Designing a minibinder against a stress responsive barrel protein

The target is a bacterial stress responsive alpha-beta barrel domain protein.

Target sequence: MFVHTVFFWLKHPENQADRDALRAGLESLKGINDITTAYIGVPADTRRPVIDHSYDFSLTFVFGDKDAHDRYQIHPVHLEFVSECSHLWERVQVYDAVS

Starting binder: SLSRKEKDRLEQQIETLAPMFMDFNEKANELKEKIEKAKKNAKSDEDKKEIKKMEKVLKKLKKVIKMLLQMISAKMNRLQ

Predicted starting complex, target first:
Amino acid sequence: MFVHTVFFWLKHPENQADRDALRAGLESLKGINDITTAYIGVPADTRRPVIDHSYDFSLTFVFGDKDAHDRYQIHPVHLEFVSECSHLWERVQVYDAVS
Amino acid sequence: SLSRKEKDRLEQQIETLAPMFMDFNEKANELKEKIEKAKKNAKSDEDKKEIKKMEKVLKKLKKVIKMLLQMISAKMNRLQ
Repeated sequence: MFVHTVFFWLKHPENQADRDALRAGLESLKGINDITTAYIGVPADTRRPVIDHSYDFSLTFVFGDKDAHDRYQIHPVHLEFVSECSHLWERVQVYDAVS
Repeated sequence: SLSRKEKDRLEQQIETLAPMFMDFNEKANELKEKIEKAKKNAKSDEDKKEIKKMEKVLKKLKKVIKMLLQMISAKMNRLQ
């Protein structure tokens, strides 16, 4: 399996309209067929020194293999999401893992 | 009912177009931020004229981005 995990930091994290727009954009990605498992989240209410809770949204998408992930990256729905939403965040961090 | 050669051609075209889309999108976001900062600081007619020039460029960038997305979408639909 290929596990694609992304964390987003908003430019204006207190702006509710921006939060709503990014969440709606992230949820729209769930319709892409190559995604076998999808989670969109916010930081949990956990606090330990090793926990980074500084992000605003998390995305975890599971794919059958790297080829499915690569098709997702160029899928028109994903490209439209980037076009409409990328102005909302100041930082993204990606972690890609295989099992 | 596309041939393997036609499918390969469409896939290569998408792989060429997708990075172009991403690059233009990044440039449009940078220009939008520059325009927003300029609007907050605008004091003179020269400042306002420069903002209008930047807005015209942004409109052209958005048109190119939309065209690229339409091209990629059409090619992806043919592969299905």

All structures and binding effects described here are computed, and none is measured.

What does p.Met22Gln/p.Glu33Asp do to the starting binder, our initial reference? Binder Met22 rests against target Val82, and binder Glu33 forms a salt bridge with target Lys11. The predicted effect is negative, so the changes are dropped. The mutant cannot be placed reliably on the target. A polar amide may suit the valine poorly, but the two changes are not tested separately.

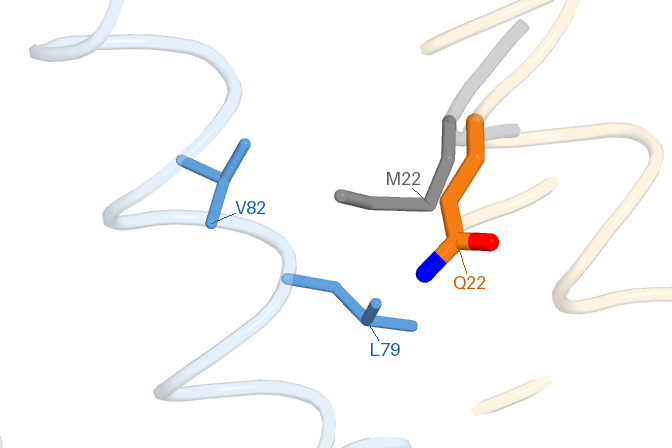
Binder change p.Met22Gln beside target Leu79 and Val82, with the old side chain gray, the new one orange and target residues blue. In every panel, a dashed line is a polar contact in that particular model; only those that persist from model to model count as bonds in the text.

How does p.Asn25Tyr fare, given that binder Asn25 hydrogen-bonds to target Ser83 and Ser86? It comes out behind in the prediction. No dependable binding arrangement emerges, perhaps because a bulky ring cannot fit where a small amide meets two serines.

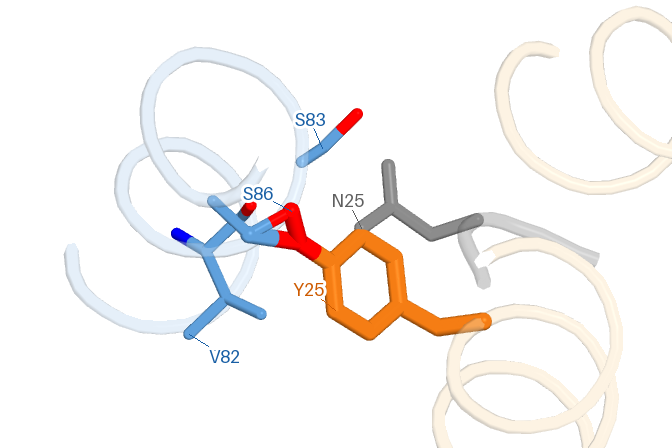
Binder change p.Asn25Tyr beside target Val82, Ser83 and Ser86.

What about p.Ile14Met/p.Lys62Arg, where binder Ile14 lies against target Ile74 and binder Lys62 has no lasting target contact? The modelled interface improves, and this mutant becomes the reference. Met14 only grazes target Ile74 and Arg62 finds no partner, while binder Met76 gains contact with target His75. These contacts do not show which change is responsible.

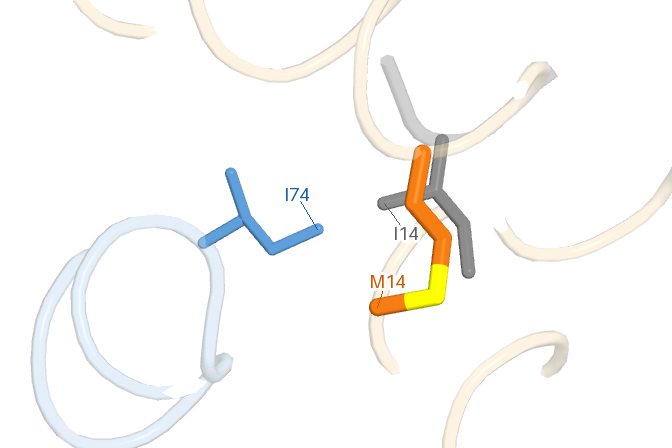
Binder change p.Ile14Met beside target Ile74.

What follows from p.Met76Tyr, which replaces a side chain touching target His75 and Pro76? The predicted effect is strongly positive, making this the new reference. Tyr76 keeps both contacts and adds a hydrogen bond to His75. Elsewhere, binder Asn29 reaches target His87, while binder Asn25 loses its bond to target Ser83 and binder Ile72 leaves target Pro76. Tyrosine probably suits this spot by offering both a flat face to the target's rings and a hydrogen-bonding hydroxyl.

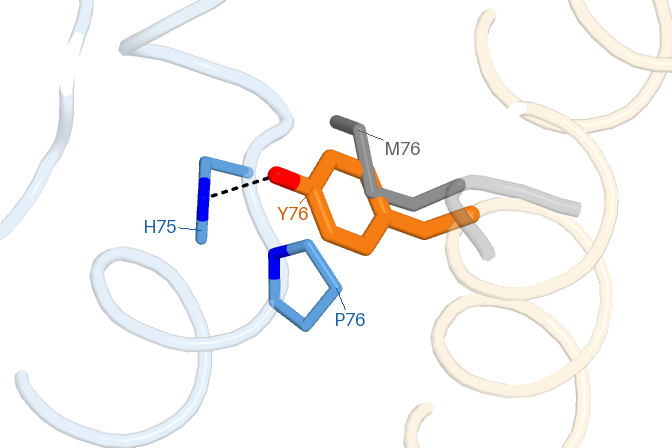
Binder change p.Met76Tyr beside target His75 and Pro76.

What happens with p.Phe21Tyr/p.Glu33Leu/p.Ile72Phe/p.Tyr76Phe? In the reference, Phe21 touches target Leu79 and Ser83, Glu33 pairs with target Lys11, Ile72 meets target Leu79, and Tyr76 holds target His75 and Pro76. The prediction is about level, and the reference stays. However, the binder sits differently, with none of the four new residues in steady contact, so this says little about their fit in the original arrangement.

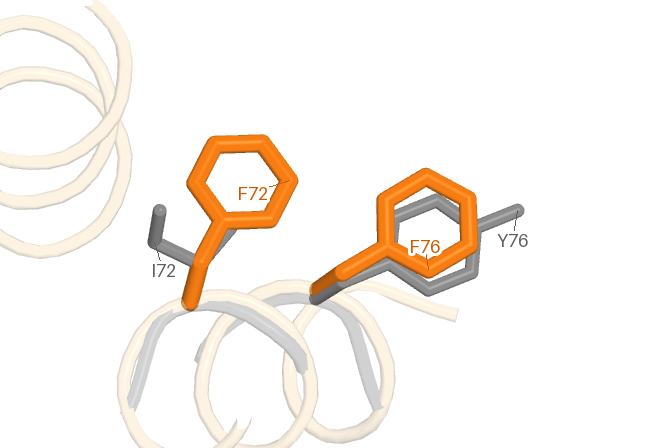
Binder changes p.Tyr76Phe and p.Ile72Phe, with the old binder laid onto the new pose.

How does p.Glu15Arg/p.Glu46Asp/p.Ile65Leu/p.Tyr76Ala compare? Binder Glu15 and Ile65 brush target Ile74 and Ser83 respectively, Glu46 has no regular partner, and Tyr76 bonds to target His75. The modelled interface deteriorates. Arg15 settles against target Ile74, Asp46 and Leu65 make no lasting contact, and Ala76 retains only target Pro76, now also touched by binder Ile72. Losing the hold on His75 is a likely cause, though it is not isolated.

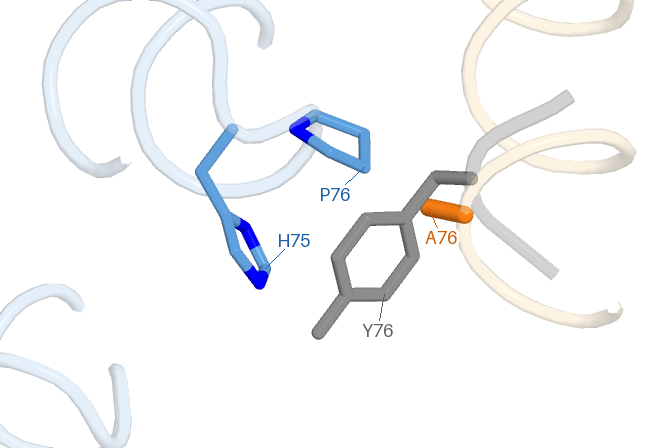
Binder change p.Tyr76Ala beside target His75 and Pro76.

And p.Glu15Asp/p.Tyr76Phe, which alters the residue skimming target Ile74 and the one hydrogen-bonded to target His75? The pair is predicted to be harmful. Asp15 still skims Ile74, and Phe76 lies against target His75 and Pro76 without the hydrogen bond. Binder Met22 also loses a contact with target Leu79. The missing hydroxyl probably matters, although Asp15 could contribute.

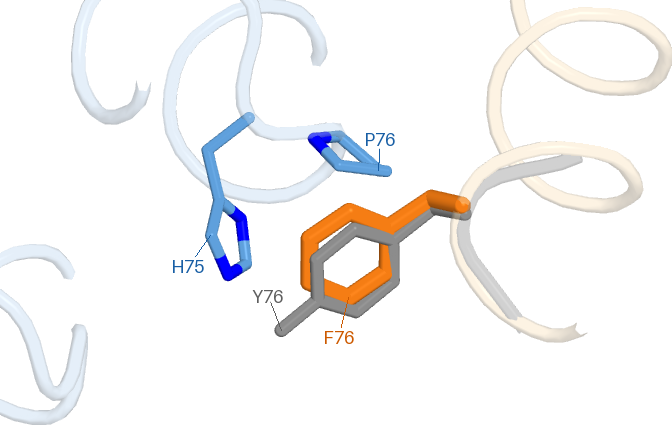
Binder change p.Tyr76Phe beside target His75 and Pro76.

What is the effect of p.Lys63Arg, at a binder position with no persistent target contact? It is predicted to be harmless, but brings no gain and is not kept. Arginine preserves the positive charge and likewise finds no target partner.

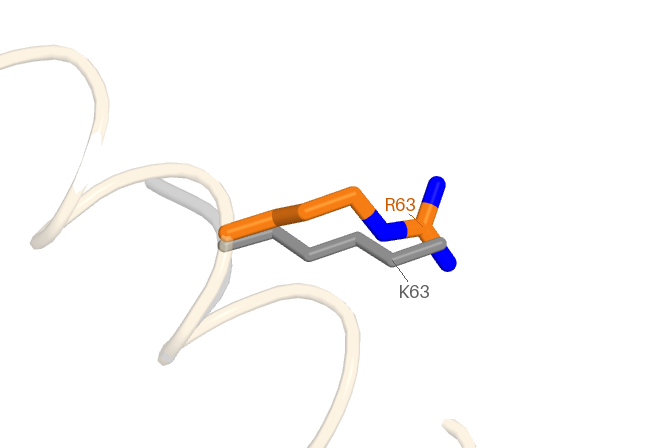
Binder change p.Lys63Arg, with no target residue near enough to draw.

Does p.Ile65Val matter, where binder Ile65 just reaches target Ser83? The prediction hardly moves, and the reference stands. Val65 keeps the faint contact, suggesting a peripheral position, though binder Met22 slips off target Leu79.

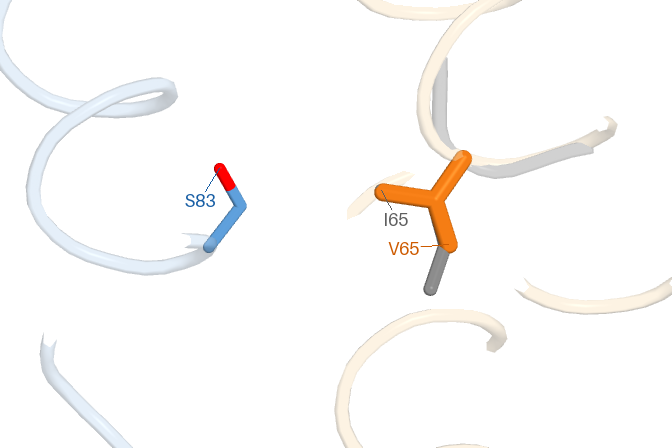
Binder change p.Ile65Val beside target Ser83.

What comes of p.Glu15Arg/p.Phe21Ala/p.Leu69Ile/p.Tyr76Ile? Beforehand, Glu15 grazes target Ile74, Phe21 covers target Leu79 and Ser83, Leu69 meets target Pro76 and Glu80, and Tyr76 engages target His75 and Pro76. This mutant comes out far behind in the prediction. Ala21 loses its partners, Ile76 keeps only Pro76, and Ile69 trades Glu80 for Leu79. Binder Ile72 also shifts from Leu79 to Pro76. Removing two aromatic rings plausibly strips away much of the packing, but no single change can be blamed.

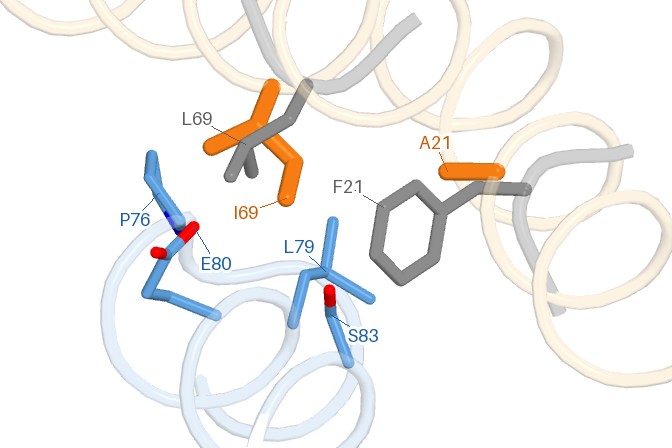
Binder changes p.Leu69Ile and p.Phe21Ala beside target Pro76, Leu79, Glu80 and Ser83.

Where does p.Met14Ala/p.Met22Leu/p.Asn25Pro/p.Ile65Tyr land? In the current reference, Met14 rests on target Ile74, Met22 on target Leu79 and Val82, and Asn25 on target Ser83 while bonding to Ser86; binder Ile65 lightly touches that same Ser83. The predicted effect is strongly negative. The binder's placement is too uncertain to read contacts from. Proline lacks the backbone hydrogen a helix needs and may distort the binder's first helix, though the other changes may also count.

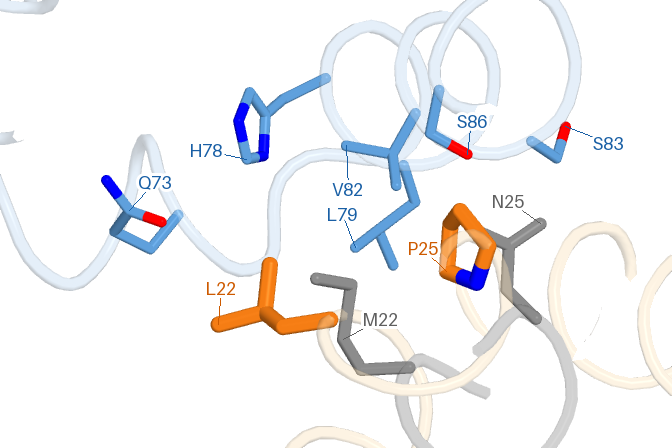
Binder changes p.Asn25Pro and p.Met22Leu, laid onto the earlier pose beside target Gln73, His78, Leu79, Val82, Ser83 and Ser86.

What does p.Ser73Arg do, where binder Ser73 sits against target Pro76? The modelled interface is about as good as before, so the reference is retained. Arg73 keeps the proline contact and adds a salt bridge to target Glu80. The cost of shedding water and restraining a long side chain may offset the attraction.

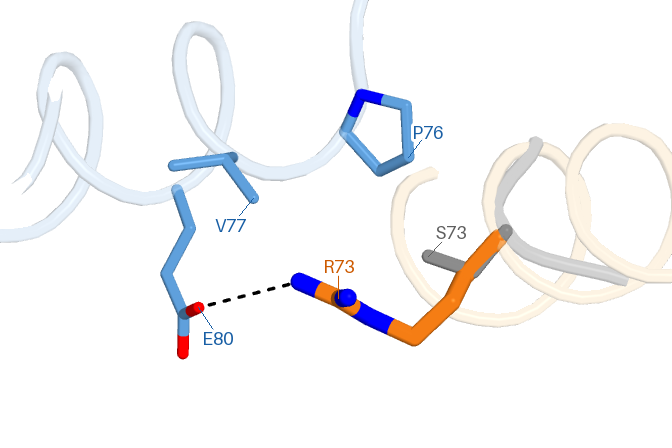
Binder change p.Ser73Arg beside target Pro76, Val77 and Glu80.

How about p.Glu15Arg/p.Gln70Glu/p.Ser73Ile/p.Tyr76Ala? Binder Glu15 brushes target Ile74, Gln70 has no stable partner, Ser73 touches target Pro76, and Tyr76 spans target His75 and Pro76. The modelled interface deteriorates sharply. The first three positions keep much the same contacts, while Ala76 loses both the packing and the hydrogen bond with His75. This again points to the tyrosine, although the contacts do not explain why the drop exceeds that of the earlier Ala76 mutant.

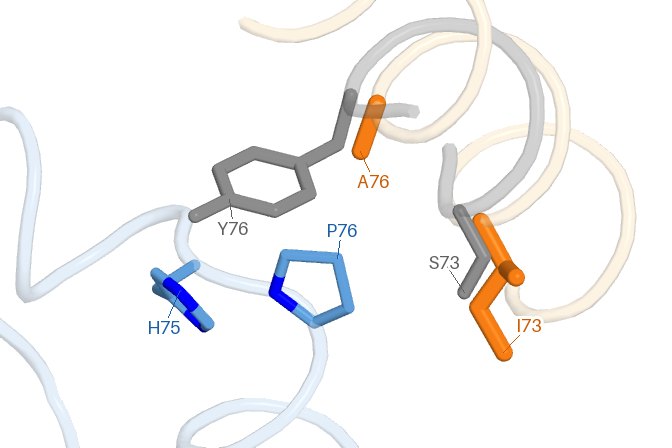
Binder changes p.Tyr76Ala and p.Ser73Ile beside target His75 and Pro76.

What happens when p.Met22Ala replaces the side chain lying across target Leu79 and Val82? The change is predicted to be very harmful. Ala22 makes no sustained contact, and binder Asn25 loses its hydrogen bond to target Ser86. A large nonpolar side chain here seems both to cover the hydrophobic patch and to steady the neighboring polar contact.

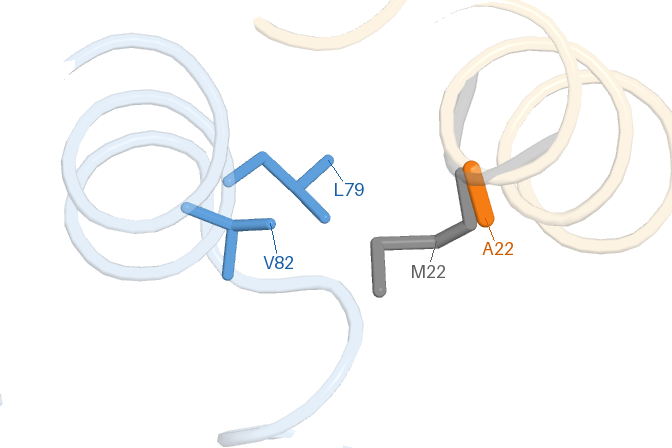
Binder change p.Met22Ala beside target Leu79 and Val82.

Does p.Glu15Gln make a difference, with binder Glu15 at the fringe of target Ile74? The predicted effect is roughly neutral, and the change is left out. Gln15 touches Ile74 just as lightly, so the negative charge appears dispensable.

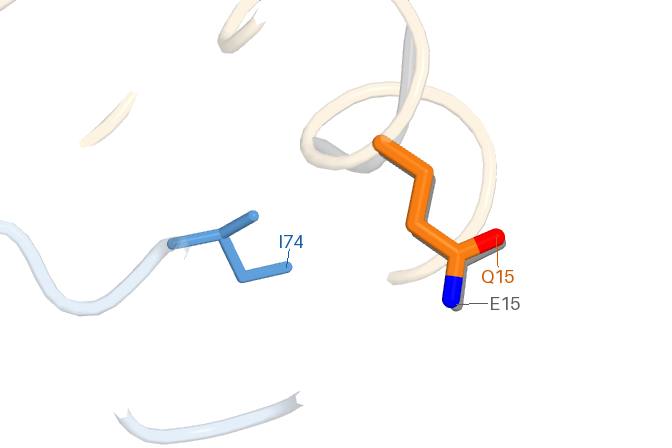
Binder change p.Glu15Gln beside target Ile74.

How does p.Met22Phe/p.Lys32Gln/p.Glu33Asp/p.Ser73Arg fare? Binder Met22 covers target Leu79 and Val82, Lys32 grazes target His87, Glu33 pairs with target Lys11, and Ser73 meets target Pro76. The mutant comes out ahead in the prediction and becomes the reference. Phe22 and Asp33 preserve the old contacts, Gln32 rests more fully on His87, and Arg73 adds its salt bridge to target Glu80. Binder Phe21 also gains target Val82, and binder Leu69 gains target Leu79. Since Arg73 alone makes little difference, fuller packing around Phe22 or Gln32 is a plausible reason, but neither is tested alone.

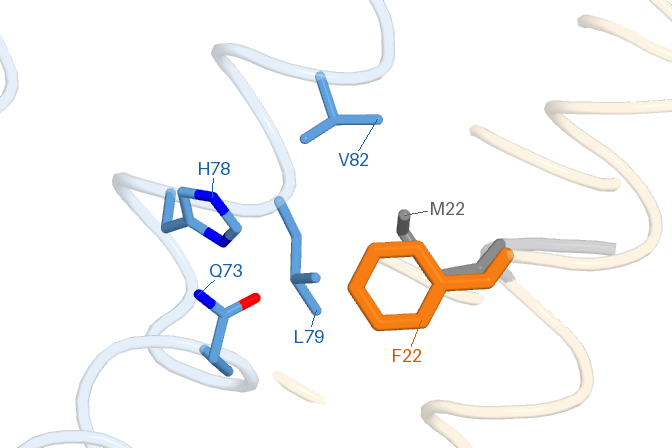
Binder change p.Met22Phe beside target Gln73, His78, Leu79 and Val82.

This mutant is the best design overall, far ahead of the start in the prediction and with a confidently modelled interface. It carries p.Ile14Met/p.Met22Phe/p.Lys32Gln/p.Glu33Asp/p.Lys62Arg/p.Ser73Arg/p.Met76Tyr.

Final binder: SLSRKEKDRLEQQMETLAPMFFDFNEKANELQDKIEKAKKNAKSDEDKKEIKKMEKVLKKLRKVIKMLLQMIRAKYNRLQ

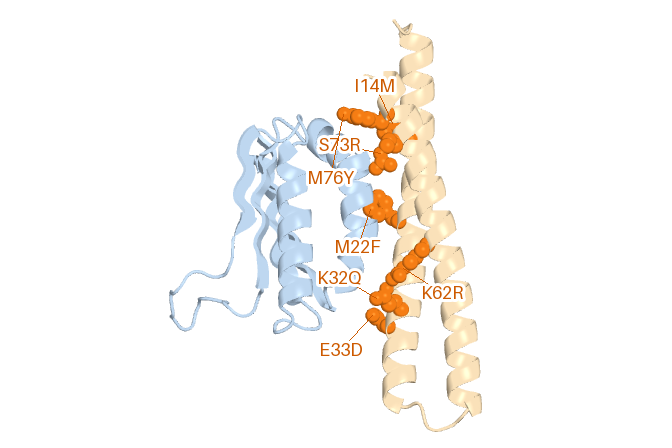
The whole final complex, with the target pale blue, the binder pale orange and side chains that differ from the start as orange spheres.

Against this target, the predictions most clearly favor tyrosine at binder position 76, meeting target His75 and Pro76 with a ring and a hydrogen bond, and a large nonpolar residue such as methionine or phenylalanine at position 22, over target Leu79 and Val82. Binder Phe21, Leu69 and Ile72 extend this hydrophobic cover, while Met14 and Ala18 meet target Ile74. At the polar end, the favored design uses small amides at positions 25 and 29 for target Ser86, glutamine at 32 for target His87 and an acid at 33 for target Lys11.

Binder positions 15, 63 and 65 tolerate the mild single changes tried, and the salt bridge from position 73 offers little predicted gain by itself. The predictions argue against shrinking position 22, giving up the tyrosine at 76 or putting a bulky ring at 25. On the weaker evidence of combined changes, they also disfavor alanine at 21, glutamine at 22 and proline at 25.